The target is the endodeoxyribonuclease RusA from Hyphomicrobiales.

Target sequence: MIRLELPFPPSVNAMYANGGNKRGRHKTARYKAWMTEAGYRIKDSHRQGLREYSLSVAVKRPDKRCRDIDNLVKPINDLLQGSGIIKNDSHCEQLTLSWDSTLNCECLVCVEPFQLTSREDDHHGERCQ

Starting nanobody, numbered sequentially along the chain: QVQLVESGGGLVQAGGSLTLSCVASGRTSSIKMAGWFRQAPGKEREFVAAIIIILDSTNYADSVKGRFTISRDDAKNTVYLQMNSLKPEETAVYYCAAGDYWSNRFGERNFSYWGQGTQVTVSS

Computed backbone of the complex, before any changes:
């Protein structure tokens, strides 16, 4: 199990902007800053190149605004793939996504190999601790 | 697989300039960072410069900051190293390198693909 404590991720809507002078879409400064900070939290032991994987994400609410939690997943998968934790984000076989006010960090990410014979109840509660 | 081919090496006088090129072929979409290393005779290979593609960020060894510039051209699958104000101690074989993941650390172990190297000789 790979466990990461990350800063609060940007939403997918905050990842891209259409530049006035630039053609097409490009990554925002907020996305790049988050990715840089998250990258410092990755160790060589995390770079396992997982093929099929299970992803668990717990996030602490930063404020009282209504937010779509699923908009936070894309930058996390971009990090996991770009940093060599996973091979391809299209191979996520299981995703658990939750708000958790009890976290002592802003975002907790747990990644592990997806096992064809894994039972959902035996390992689920221990993945993001 | 990715193949890397360097070019642009040669003999230059101290204080001169040289541009190295590195053309990538194969599964180039898998490249997440690219960079340059160098190895002087009798020394270990050392980091020179890198670019992290998704961040569009450049990183340099302290010894070359302000004199060397790394850049890339995605349309040509090419990475460049512009070397200005060259010093005789920068005589080395320069290697292009690419990684299939990116890291904020630029050790040799973080790069999976390597070119054959191109000789740069700086005469005094």
């Amino acid at each position: 199990m790979i466990r990461l404590e990350l800063p609060f991720p940007p939403s997918v809507n905050a990842m891209y902007a259409n530049g006035g002078n630039k053609r097409g879409r490009h990554k925002t400064a907020r996305y790049k800053a988050w990715m840089t900070e998250a990258g410092y939290r990755i160790k060589d032991s995390h770079r396992q190149g997982l093929r099929e994987y299970s992803l668990s994400v717990a996030v602490k609410r930063p404020d009282k605004r209504c937010r779509d939690i699923d908009n936070l997943v894309k930058p996390i998968n971009d990090l996991l793939q770009g940093s060599g934790i996973i091979k391809n984000d299209s191979h996520c076989e299981q995703l658990t996504l939750s708000w958790d006010s009890t976290l002592n960090c802003e975002c907790l990410v747990c990644v592990e190999p997806f096992q064809l014979t894994s039972r959902e109840d035996d390992h689920h509660g221990e993945r993001c601790q | 697989q990715v193949q890397l081919v360097e070019s642009g090496g040669g003999l230059v006088q101290a204080g001169g300039s040289l541009t190295l090129s590195c053309v990538a072929s194969g599964r180039t979409s898998s490249i997440k960072m690219a960079g340059w290393f160098r190895q002087a005779p009798g020394k270990e290979r050392e980091f020179v410069a890198a670019i992290i593609i998704i961040l569009d960020s450049t990183n340099y060894a302290d010894s070359v900051k302000g004199r060397f510039t790394i850049s890339r051209d995605d349309a040509k699958n090419t990475v460049y190293l512009q070397m200005n104000s060259l010093k005789p101690e920068e005589t080395a074989v320069y290697y292009c390198a690419a990684g299939d993941y990116w890291s904020n650390r630029f050790g040799e172990r973080n790069f999976s693909y390597w070119g054959q190297g191109t000789q740069v000789t700086v005469s005094s």

None of these binders has been made or assayed, and all structures and binding outcomes are computed.

## Variant 1: position 101

The starting nanobody is the first template, which is replaced only when a variant is predicted to outperform it. Serine goes in place of Tyr101, a CDR3 residue resting against target Arg47, Ser83 and Gly84. Predicted binding is greatly weakened relative to the template. Ser101 reaches only Ser83, probably being too small to cover the ring's patch.

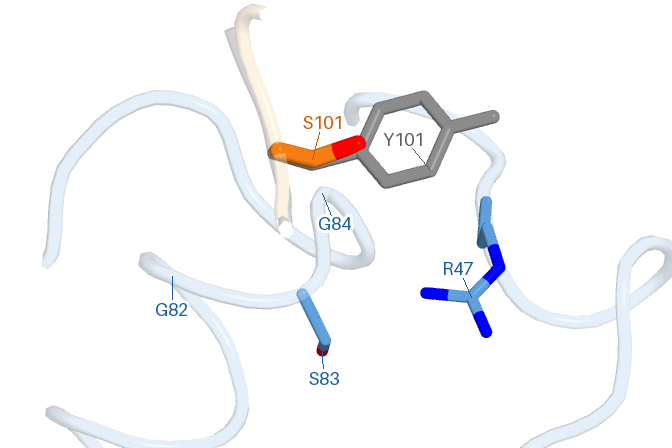
Serine in place of Tyr101 near target Arg47, Ser83 and Gly84, with the old side chain gray, the new orange and target residues blue. The close-ups each come from a single predicted structure, whose polar contacts are dashed; the discussion ignores those that don't recur across predictions.

## Variant 2: positions 56 and 101

Tryptophan in place of Asp56, a CDR2 residue grazing target Lys32, accompanies valine in place of Tyr101. The pair sharply weakens predicted binding. No reliable pose emerges; losing the tyrosine again is a plausible cause, though tryptophan may contribute.

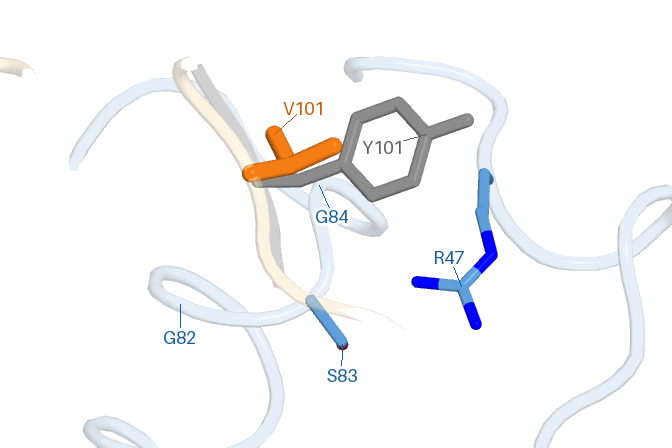
Valine in place of Tyr101, with target Arg47, Ser83 and Gly84.

## Variant 3: positions 103 and 104

Ser103 hydrogen-bonds to target Arg47, while its CDR3 neighbor Asn104 bonds to the backbone of target Thr36 and contacts Gly39 and Tyr40. If we introduce aspartate in place of Ser103 and isoleucine in place of Asn104, we see tighter predicted binding, and this variant becomes the template.

Asp103 forms a salt bridge with Arg47, and Ile104 lies against Thr36, Gly39 and Tyr40. Binder Arg105 also gains packing and a backbone hydrogen bond with Tyr40. Charge pairing and nonpolar coverage of the target helix may both help, but their contributions cannot be separated.

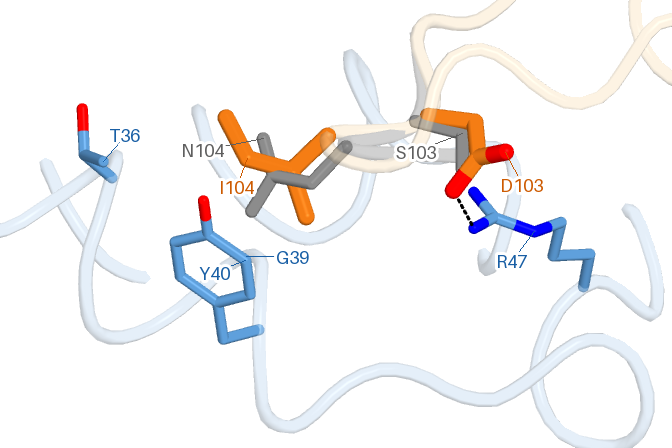
Aspartate in place of Ser103 and isoleucine in place of Asn104, with target Thr36, Gly39, Tyr40 and Arg47.

## Variant 4: position 57

Lysine goes in place of Ser57, a CDR2 residue without lasting target contact. With it present, predicted binding falls steeply. The nanobody adopts a different pose, with Lys57 against target Arg47, so the loss may reflect the altered docking more than lysine itself.

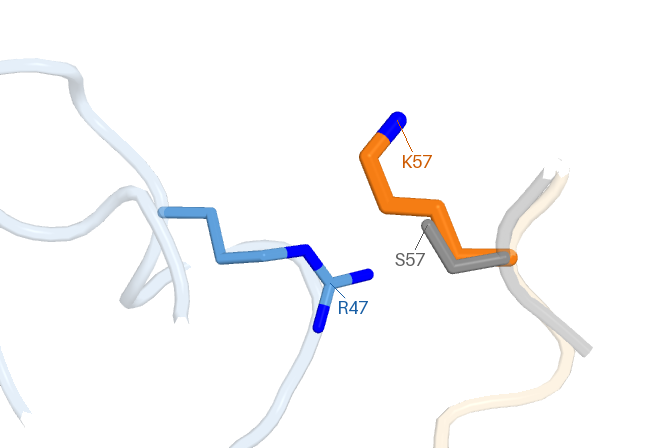
Lysine in place of Ser57 near target Arg47, with the old binder overlaid on the new pose.

## Variant 5: positions 103 and 105

Glutamate in place of Asp103 lengthens the partner of target Arg47. Tyrosine in place of Arg105 removes a residue that contacts target Tyr40 and bonds to the backbone there and at Ile42. Their predicted effect is to weaken binding greatly. Glu103 keeps the salt bridge but approaches the like-charged target Asp44, while Tyr105 retains the packing without the hydrogen bonds. Either change could be costly.

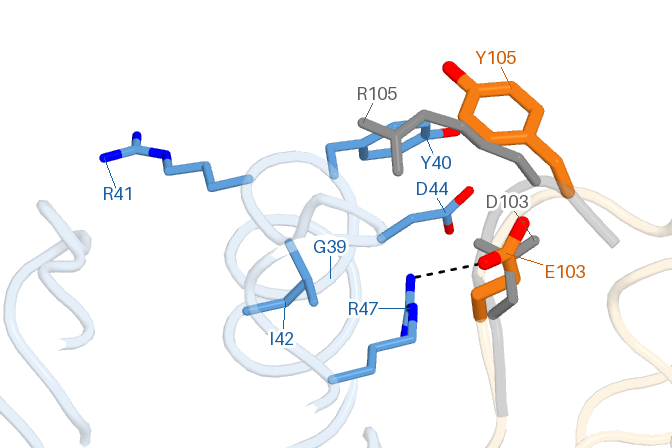
Glutamate in place of Asp103 and tyrosine in place of Arg105, with target Tyr40, Ile42, Asp44 and Arg47.

## Variant 6: positions 103 and 110

Leucine goes in place of both the salt-bridging Asp103 and Asn110, a CDR3 residue that skims target Asp44 and Arg47. Modelled binding is much weaker than the template's. Leu110 stays peripheral, Leu103 contacts target Ile42 and Asp44, and binder Trp102 loses its backbone hydrogen bond to Arg47. A new salt bridge between binder Asp56 and target Lys32 apparently cannot offset the lost hold on Arg47.

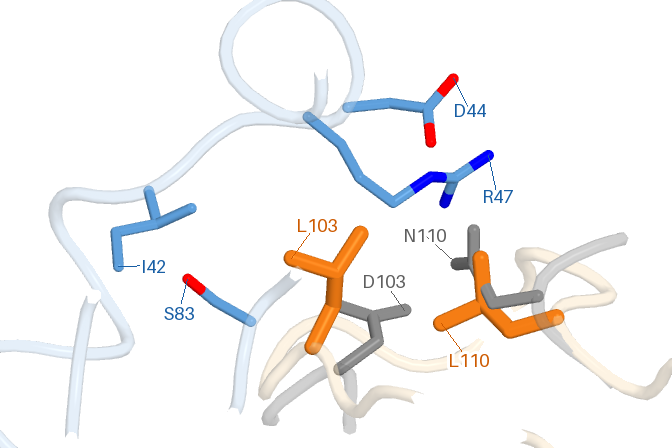
Leucine in place of Asp103 and Asn110, with target Ile42, Asp44 and Arg47.

## Variant 7: positions 103 and 110

At the same positions beside target Arg47, glycine in place of Asp103 joins glutamate in place of Asn110. This combination weakens predicted binding. Gly103 scarcely reaches Arg47, Glu110 brings negative charge near target Asp44, and binder Ile104 loses target Thr36 and Gly39. These costs seem to outweigh a new salt bridge from binder Arg105 to Asp44.

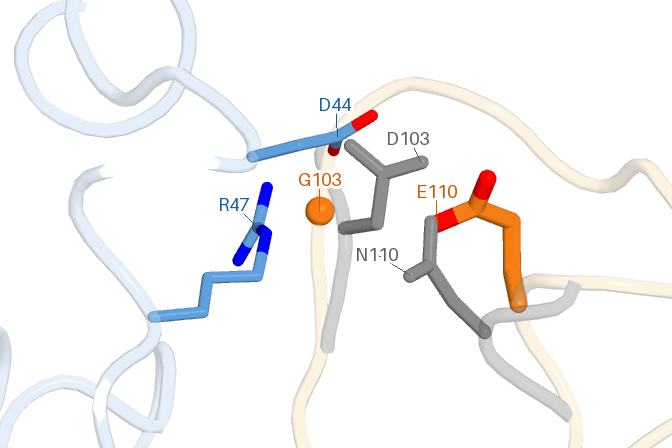
Glycine in place of Asp103 and glutamate in place of Asn110, with target Asp44 and Arg47.

## Variant 8: positions 54 and 103

Ile54, in CDR2, leans on target Tyr31. If we introduce tyrosine in place of Ile54 and lysine in place of Asp103, the partner of target Arg47, we see far looser predicted binding. The pose is unresolved. Lysine may repel Arg47, or tyrosine may crowd its site.

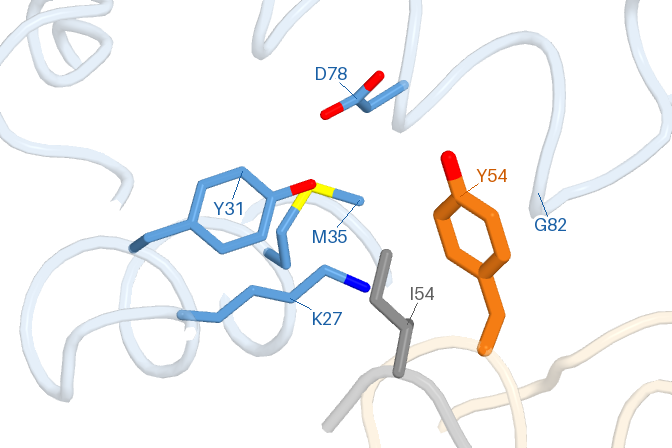
Tyrosine in place of Ile54, with target Tyr31, Met35 and Asp78.

## Variant 9: positions 56 and 101

Histidine goes in place of Asp56, which brushes target Lys22 and Lys32, and glutamine in place of Tyr101, which covers target Arg47, Ser83 and Gly84. With both present, predicted binding drops sharply. No dependable pose is found, consistent with a need for the tyrosine ring, although histidine's role is unknown.

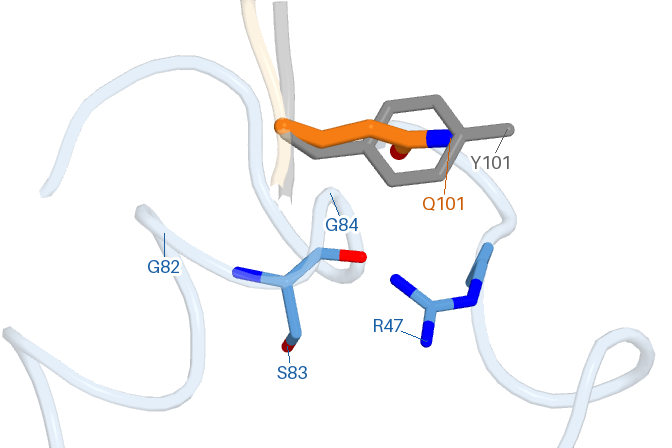
Glutamine in place of Tyr101, with target Arg47, Ser83 and Gly84.

## Variant 10: position 102

Trp102, in CDR3, nestles against target Met35, Gly39, Leu79 and Gly82, and its backbone bonds to Arg47 and Gly82. The predicted effect of histidine in place of Trp102 is to weaken binding severely. Of these partners, His102 keeps only Gly82, and binder Arg105 loses target Tyr40. The smaller, more polar ring probably underfills a hydrophobic site.

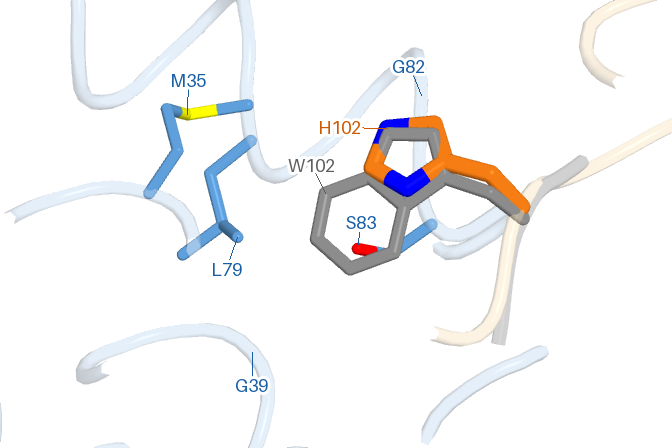
Histidine in place of Trp102, with target Met35, Gly39, Leu79 and Gly82.

## Variant 11: positions 55 and 104

Glutamate goes in place of Leu55, which touches target Lys32 and Met35, and valine in place of Ile104, which spans target Thr36, Gly39 and Tyr40. Computed binding is far below the template's. Glu55 contacts target Tyr31, Lys32 and Met35 without forming a salt bridge, binder Ile54 loses Tyr31, and Val104 misses Thr36. Uncompensated charge and reduced packing are both plausible penalties.

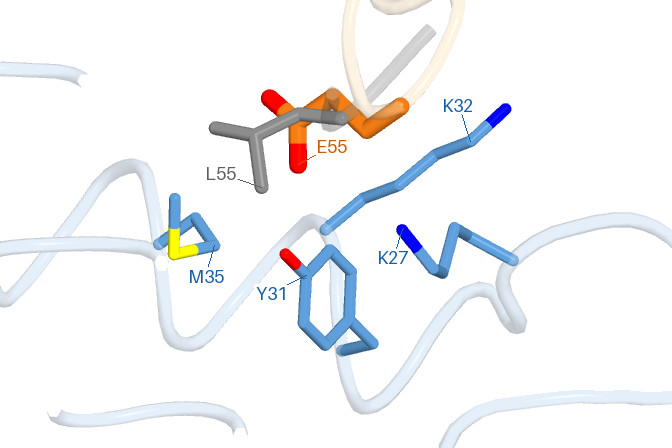
Glutamate in place of Leu55 near target Tyr31, Lys32 and Met35, with the old binder overlaid on the new pose.

## Variant 12: positions 55 and 56

Phenylalanine in place of Leu55 and glutamine in place of Asp56 alter two CDR2 residues beside target Lys32. Together they weaken predicted binding. Neither keeps a persistent contact, and binder Ile54 loses target Tyr31, suggesting that the loop no longer settles against the helix.

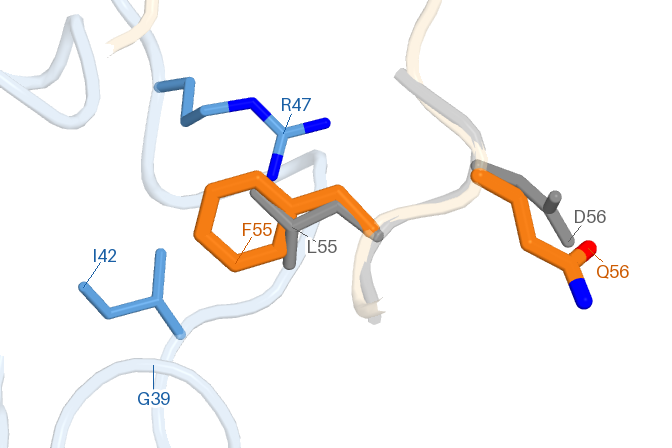
Phenylalanine in place of Leu55 and glutamine in place of Asp56, with target Gly39, Ile42 and Arg47 and the old binder overlaid on the new pose.

## Variant 13: position 110

Asn110 only grazes target Asp44 and Arg47. If we introduce histidine in place of Asn110, we see tighter predicted binding, and the variant becomes the template. His110 is equally peripheral, so its contacts do not explain the gain. Binder Arg105 loses its bond to target Ile42 but also moves clear of the like-charged Arg47, which may help.

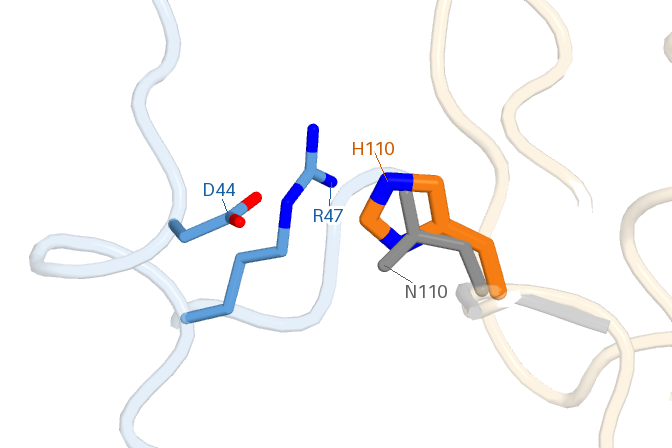
Histidine in place of Asn110, with target Asp44 and Arg47.

## Variant 14: positions 55 and 57

Isoleucine goes in place of Leu55, beside target Lys32 and Met35, and lysine in place of Ser57, which lacks a stable partner. With both present, predicted binding rises, giving a new template. Ile55 adds target Tyr31 to leucine's contacts, and Lys57 rests on target Thr36, plausibly extending CDR2's grip on the helix. Lysine alone fared poorly in an earlier template, so its effect appears to depend on context.

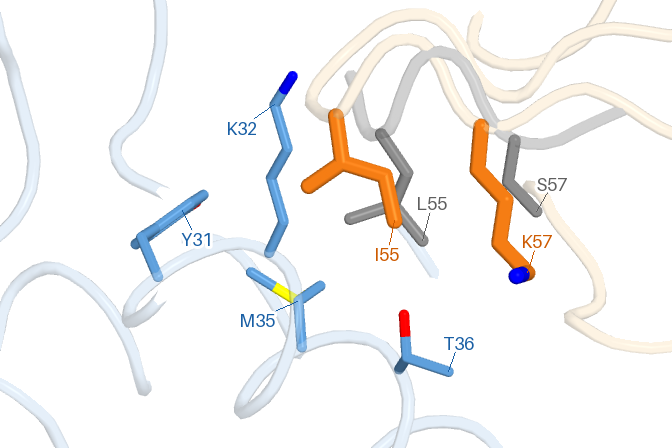
Isoleucine in place of Leu55 and lysine in place of Ser57, with target Tyr31, Lys32, Met35 and Thr36.

## Variant 15: positions 103 and 110

Arginine goes in place of Asp103, the partner of target Arg47, and tyrosine in place of the peripheral His110. Their predicted effect is to weaken binding greatly. Arg103 pairs with target Asp44 but sits close to Arg47, probably turning attraction into repulsion. Tyr110 only skims Asp44, and binder Ile55 loses target Tyr31.

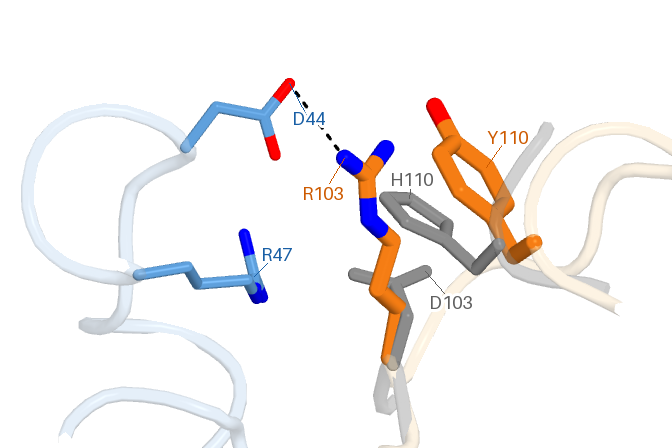
Arginine in place of Asp103 and tyrosine in place of His110, with target Asp44 and Arg47.

## Variant 16: positions 55 and 103

Leucine returns in place of Ile55, which touches target Tyr31, Lys32 and Met35, alongside tryptophan in place of the salt-bridging Asp103. Predicted binding is much weaker than the template's, and the pose is uncertain. Earlier templates accommodated leucine, making the bulky, uncharged tryptophan the likelier cause.

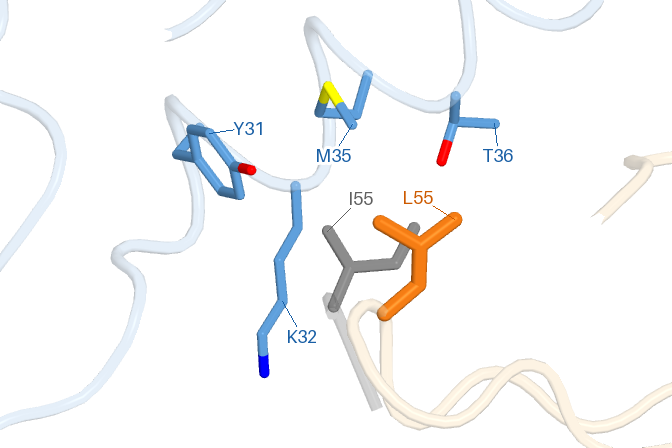
Leucine in place of Ile55, with target Tyr31, Lys32, Met35 and Thr36.

## Variant 17: position 54

Ile54 now contacts target Tyr31 and Asp78. Valine in place of Ile54 leaves predicted binding about unchanged, and the template stands. Val54 keeps Tyr31 but loses Asp78, suggesting that the latter contact contributes little.

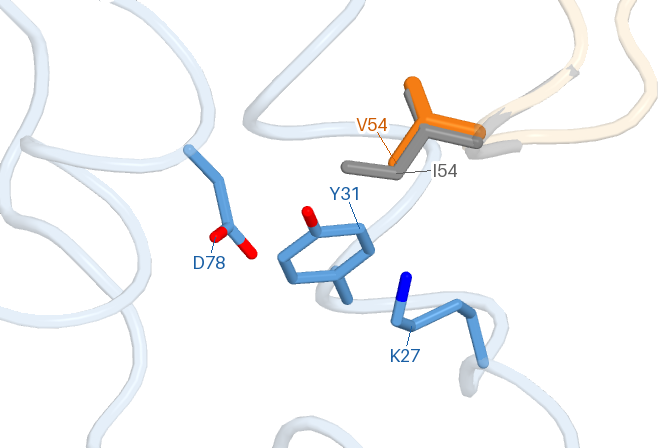
Valine in place of Ile54, with target Tyr31 and Asp78.

## What the predictions favor

Variant 14 is the best overall, carrying Ile55, Lys57, Asp103, Ile104 and His110. It has a confidently modelled interface and is predicted to bind far better than the starting nanobody.

Final sequence: QVQLVESGGGLVQAGGSLTLSCVASGRTSSIKMAGWFRQAPGKEREFVAAIIIIIDKTNYADSVKGRFTISRDDAKNTVYLQMNSLKPEETAVYYCAAGDYWDIRFGERHFSYWGQGTQVTVSS

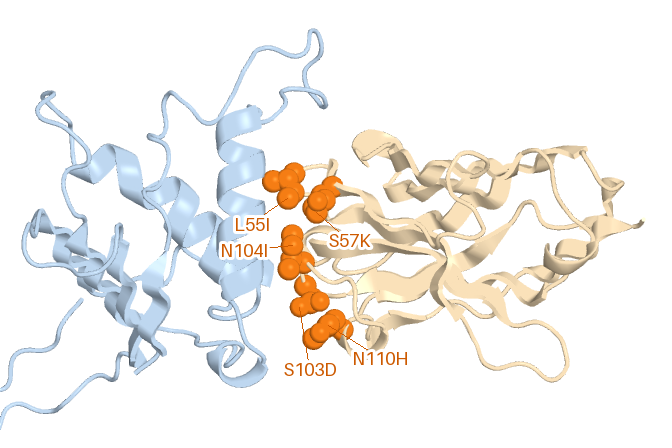
The final complex, with the target pale blue, the binder pale orange and side chains differing from the start as orange spheres.

The predictions favor an interface carried by CDR3, with large aromatics at its center: Tyr101 over target Arg47, Ser83 and Gly84, and Trp102 against target Met35, Gly39, Leu79 and Gly82. They also favor a short acid at 103 facing target Arg47, although that position was never mutated alone. Binder Ile104 covers the helix at target Thr36 to Tyr40, Arg105 bonds to the Tyr40 backbone, and Arg109 pairs with target Asp44. Histidine is preferred at 110, for unclear reasons.

In CDR2, the models favor branched aliphatic residues at 54 and 55 against target Tyr31, Lys32 and Met35, with Lys57 reaching Thr36 in the company of Ile55. They argue against shrinking either central aromatic and, more tentatively because the mutations came in pairs, against positive charge facing target Arg47, acids near target Asp44, and bulky rings at binder positions 54, 55 or 103.